Researcher: How does a nanobody grip a helical surface that mixes greasy patches with both kinds of charge? The target is a bacterial four helix bundle protein.

Target: MMDEKDNLIVAKSYQFALMIIELYKFLSDNKREYVLSKQLLRSGTSIGANVDEAQAAISKKDFVSKMSIASKEARESKYWLLLLKDSGYIDNNKSKVKVLLHEIDSIIKILTSIVKTGQNNGK

Starting nanobody, numbered sequentially: QVQLVESGGGLVQAGGSLRLSCAASGYTGDIYLAGWFRQAPGKEREGVAAMWWATGSSLYADSVKGRFTISRDKGKNTVYLQMDSLKPEDTATYYCAAVFKDSGGDTSLHWGQGTQVTVSS

Modeller: It needs to cover the target's Y14, I21 and L41 while accommodating basic K38 and R42 and acidic D52 and E53. Every structure and outcome here is computed, not measured. Each variant makes swaps in the template, the best nanobody so far.

Researcher: In brief, what does T55A in CDR2 do to binding?

Modeller: A large predicted decline. Threonine packs against the target's D52 and hydrogen-bonds to it. Alanine has no hydroxyl to offer, which may be why no reliable pose emerges.

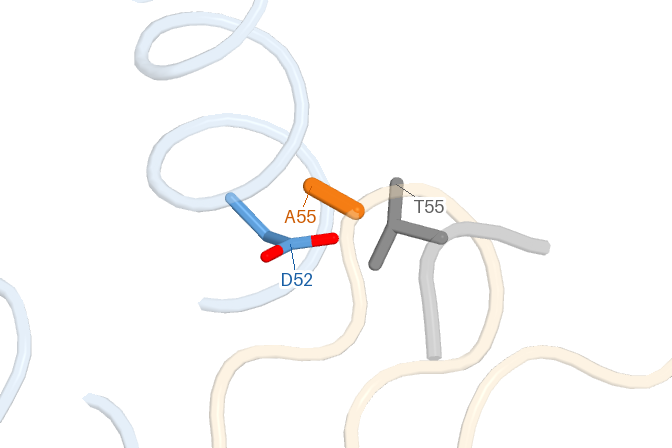
T55A beside the target's D52, with the old side chain gray, the new one orange and target residues blue. Throughout, dashed lines are the polar contacts of just the one model drawn; the discussion ignores those that don't recur across predictions.

Researcher: Does A54R, next door, make a better or worse binder?

Modeller: A better one, by prediction. Alanine makes no lasting contact, whereas arginine reaches the target's E53 and forms a salt bridge, the likely source of the gain. This becomes the template.

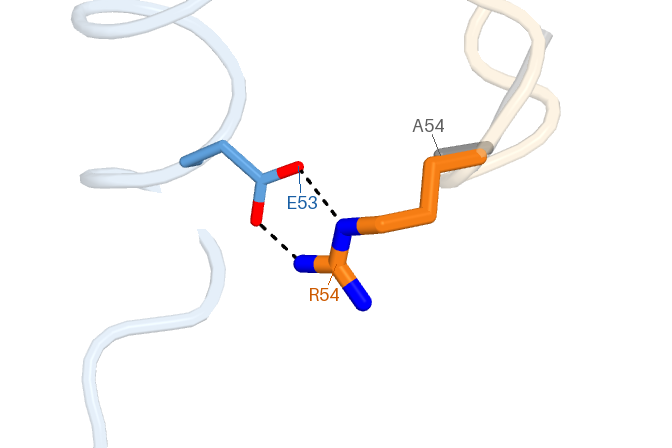
A54R with the target's E53.

Researcher: Could Y32H, A50V, R54P and G105D together boost binding?

Modeller: No, predicted binding drops sharply. Proline gives up the E53 bridge, and CDR1's histidine only grazes the target's T45 and A49, where tyrosine packs. Valine in CDR2 loses a backbone hydrogen bond to the target's Y14. These losses seem to outweigh new bonds from CDR3's D105 to the target's R42 and from the nanobody's G47 backbone to the target's E22.

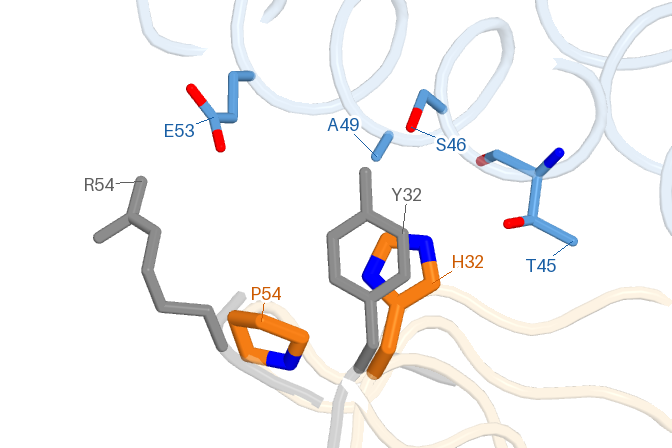
Y32H and R54P near the target's T45, S46, A49 and E53.

Researcher: Will W52L, L59I, V99W and T107D let it engage more strongly?

Modeller: No, far less strongly in the model, with no dependable pose. The template's W52 in CDR2 lies over the target's A17, G48, A49 and D52. Small residues there leave room for a broad ring, which leucine may not replace. But the swaps also disturb packing on the target's Y14, I21 and L41, so blame is uncertain.

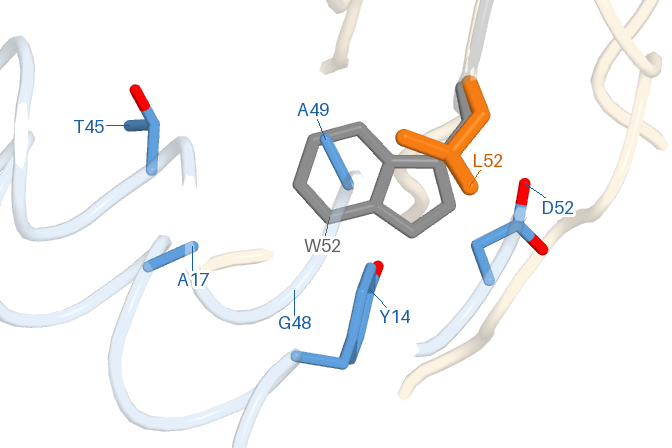
W52L overlaid on the template's pose, with the target's Y14, A17, G48, A49 and D52.

Researcher: Should a variant with A50W, W52L, T107E and L109N bind worse than the template?

Modeller: Yes, it is predicted to be far worse and finds no convincing placement. Besides losing W52, it may crowd the target's Y14 with tryptophan, and it puts more polar CDR3 side chains where the template covers the target's I21, Y24 and L41.

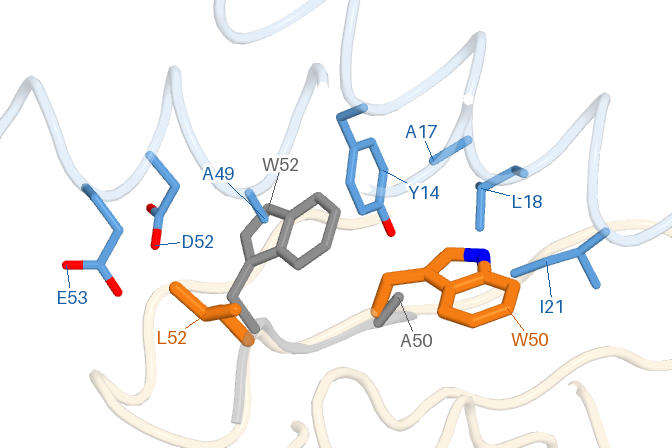
W52L and A50W overlaid on the template's pose, with the target's Y14, A17, A49 and D52.

Researcher: What is the verdict on D106L in CDR3?

Modeller: A predicted decline. Aspartate forms a salt bridge with the target's K38, while leucine cannot pair with that charge and finds no stable contact instead.

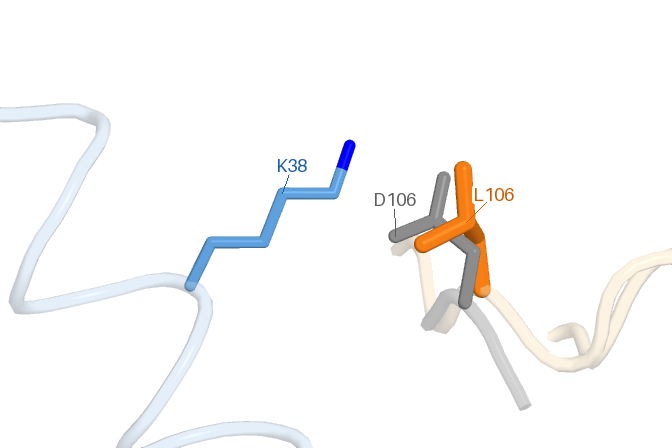
D106L with the target's K38.

Researcher: Do Y32N, A50V, L59I and T107S make it better or worse?

Modeller: Much worse, in the prediction. Asparagine trades tyrosine's packing for a hydrogen bond to the target's T45. Serine keeps the target's R42 but leaves L41, and the bridge to K38 disappears. Isoleucine preserves the Y14 contacts, while valine adds the target's L18 but loses its Y14 hydrogen bond. The losses plausibly add up.

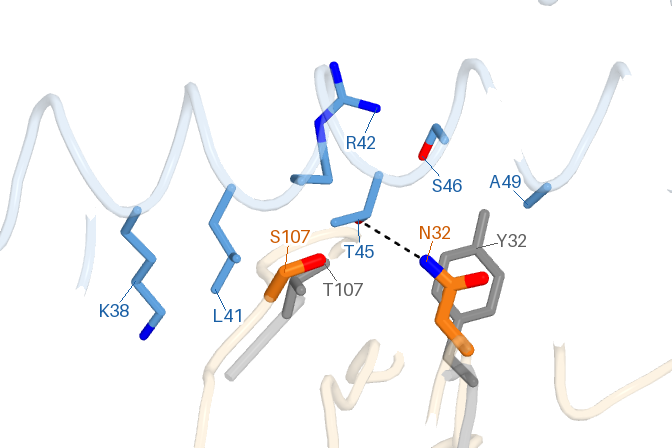
T107S and Y32N with the target's L41, R42, T45 and A49.

Researcher: Could Y32P alone strengthen binding?

Modeller: No, the model expects weaker binding. Tyrosine covers the target's T45 and A49, whereas proline holds no contact, suggesting that this CDR1 position needs to reach the helix.

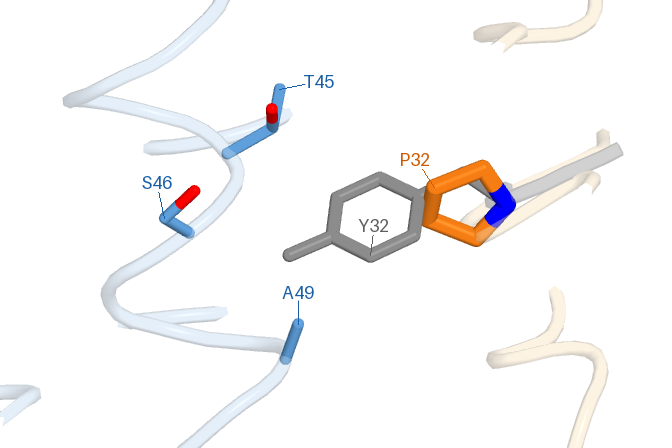
Y32P near the target's T45, S46 and A49.

Researcher: Will S108R in CDR3 give a firmer hold?

Modeller: No, a far weaker one is predicted. Serine just brushes the target's L41. Arginine brings a positive charge close to the target's K38, so repulsion is the likely cost.

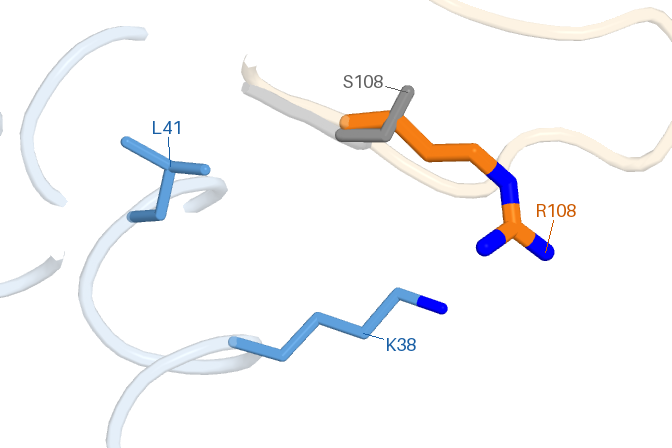
S108R with the target's K38 and L41.

Researcher: Should L33M with S57R fall below the template?

Modeller: Yes, far below in predicted binding. CDR1's methionine packs on the target's Y14 and A17, where leucine only skims A17 and I21. In CDR2, arginine replaces serine's hydrogen bond to the target's D52 with a salt bridge and packs on D52 and Q55. These contacts look favorable and don't explain the drop.

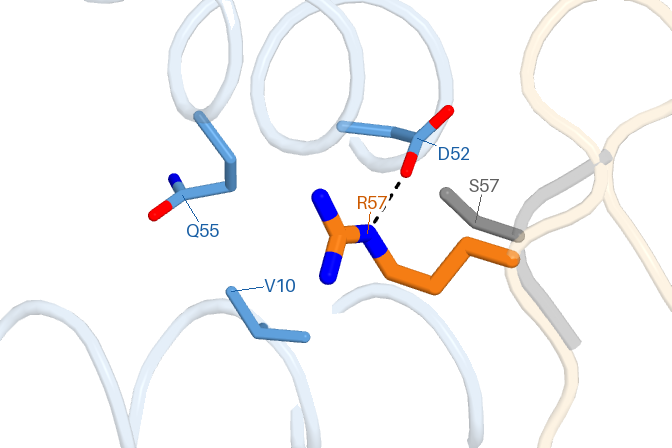
S57R with the target's V10, D52 and Q55.

Researcher: How would you sum up D106I?

Modeller: A predicted decline. Isoleucine hardly meets the target's K38, which aspartate pairs with. As with leucine, a hydrocarbon seems a poor substitute for the charge.

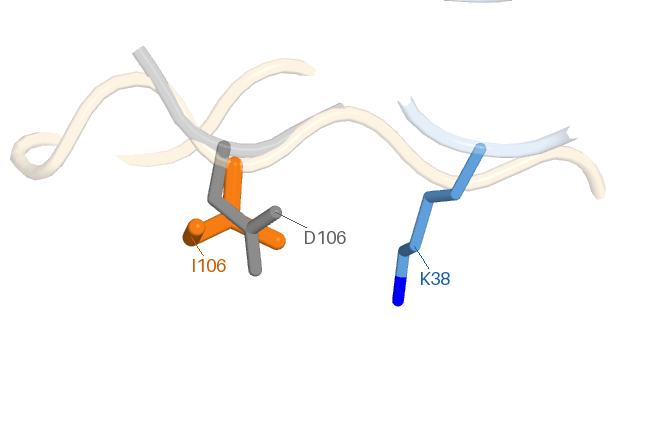
D106I with the target's K38.

Researcher: Is the binder better or worse with Y32H, A50Y, S108G and L109T?

Modeller: Far worse by prediction, without a trustworthy pose. Tyrosine may crowd the target's Y14, glycine may loosen CDR3, and threonine replaces a leucine resting on the target's I21, Y24 and L41. No single swap can be blamed.

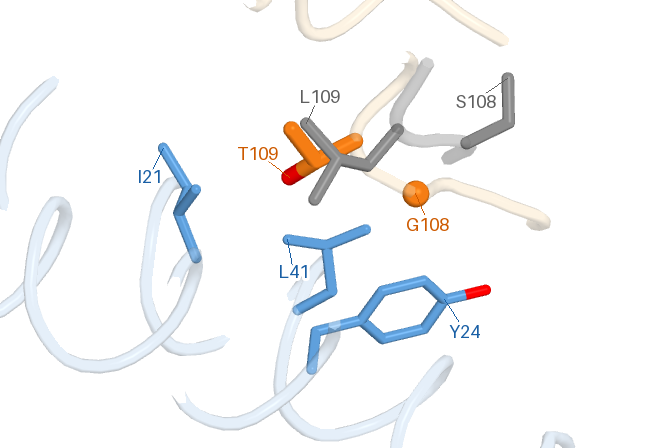
L109T and S108G overlaid on the template's pose, with the target's I21, Y24 and L41.

Researcher: Could L33V improve the grip?

Modeller: No, predicted binding falls steeply and the pose becomes uncertain. Leucine's light touch on the target's A17 and I21 doesn't account for that. Perhaps it supports the neighboring loops.

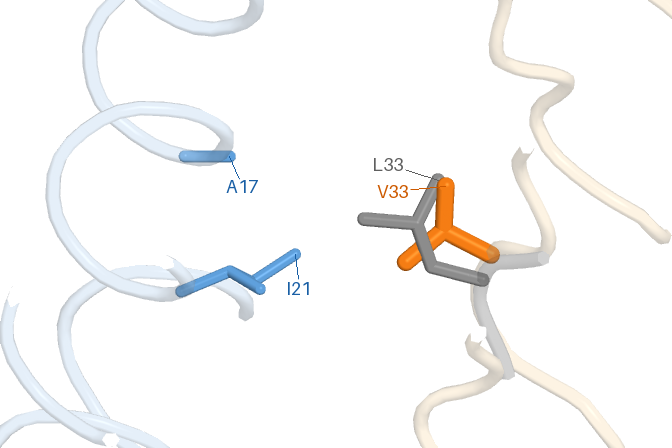
L33V overlooking the target's A17 and I21.

Researcher: Will T55R with T107V engage the target more strongly?

Modeller: Yes, the model expects so. Where threonine contacts only the target's D52, arginine forms a salt bridge with it, hydrogen-bonds to its backbone and packs on D52, E53 and A56. Valine keeps threonine's packing on the target's L41 and R42, though the K38 bridge is lost. Arginine looks the likelier contributor, but neither swap is isolated. Both enter the template.

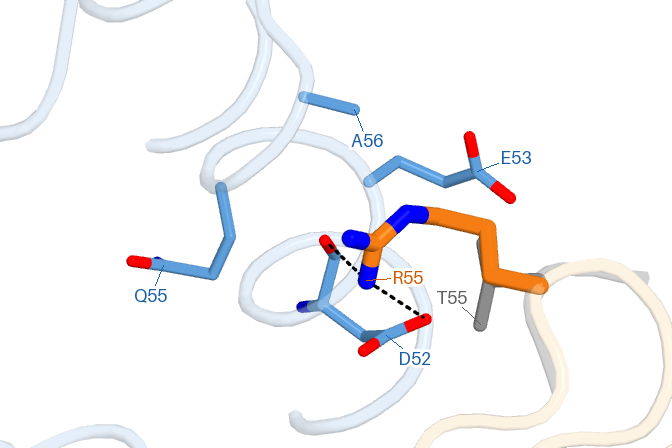
T55R with the target's D52, E53, Q55 and A56.

Researcher: Should R55K, L59Q, G105S and S108T together bind worse than this template?

Modeller: Yes, far worse, as modelled. Lysine keeps the charge but only grazes the target's D52 and A56, losing arginine's bonds. Glutamine retains the Y14 contacts, and the CDR3 swaps touch the target only lightly. Arginine's flat, multiply hydrogen-bonding tip may therefore matter beyond its charge.

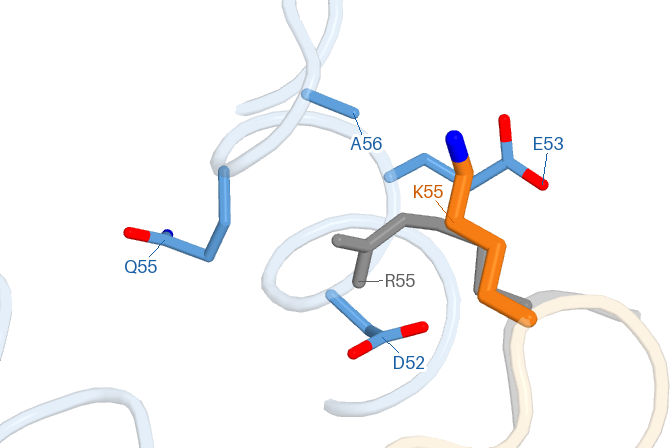
R55K with the target's D52, E53, Q55 and A56.

Researcher: What is the verdict on Y32H, S58A, G105E and L109A?

Modeller: A predicted improvement, and all are kept. Histidine exchanges tyrosine's packing for a hydrogen bond to the target's T45. A109 packs on the target's Y24 and L41 rather than I21 and Y24. Position 58 stays out of contact, and E105, like glycine, merely brushes the target's R42. Elsewhere, D106 regains the K38 bridge, the nanobody's V99 and W111 gain the target's L41 and E22 respectively, and its R45 no longer clashes in charge with the target's K25. The interface may be resettling, so no swap earns sole credit.

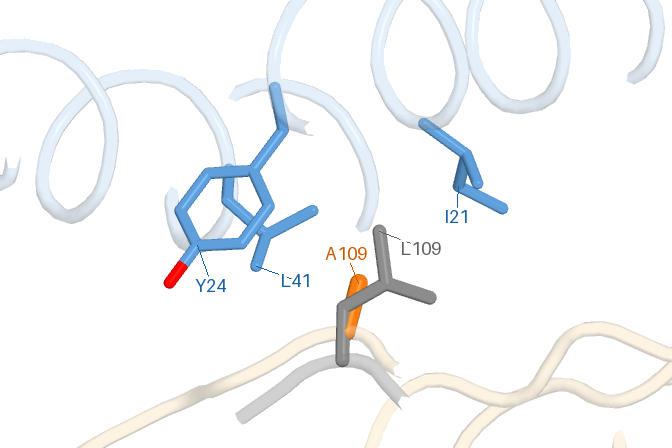
L109A with the target's I21, Y24 and L41.

Researcher: Which design is best overall?

Modeller: That one, with a confident modelled interface and far better predicted binding than the start. It carries Y32H, A54R, T55R, S58A, G105E, T107V and L109A.

Final nanobody: QVQLVESGGGLVQAGGSLRLSCAASGYTGDIHLAGWFRQAPGKEREGVAAMWWRRGSALYADSVKGRFTISRDKGKNTVYLQMDSLKPEDTATYYCAAVFKDSGEDVSAHWGQGTQVTVSS

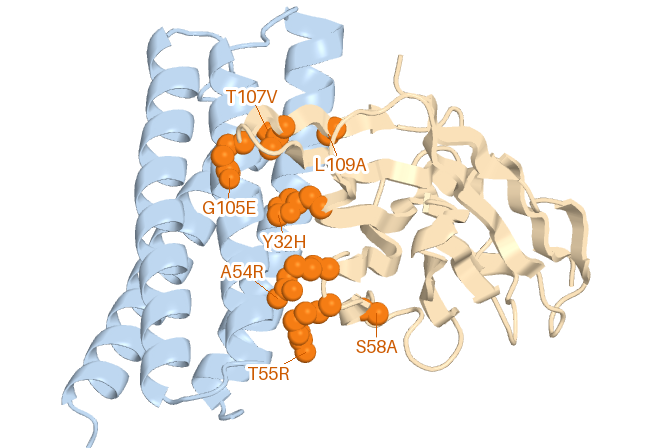
The final complex, target pale blue and binder pale orange, with side chains changed from the start as orange spheres.

Researcher: So what does this target want?

Modeller: At its acidic D52 and E53, the predictions favor arginines at nanobody positions 54 and 55, with a small hydrogen-bonding serine at 57. At its K38, they favor aspartate at 106.

Between those charges, they favor close packing. The nanobody's W52 covers the target's G48 and A49, its A50 and L59 meet Y14, and its L33, V99, V107, A109 and W111 share I21, Y24 and L41. Position 32 suits tyrosine or, in the final combination, histidine against the target's T45. Framework residues contribute too, with F37 on the target's L18 and E22, and E44 and R45 pairing with its K96 and E22.

The predictions argue against proline at 32, valine at 33, alanine at 55, greasy replacements at 106 and arginine at 108. Larger residues at 50, leucine at 52 and lysine at 55 also look risky, though they appear only alongside other swaps.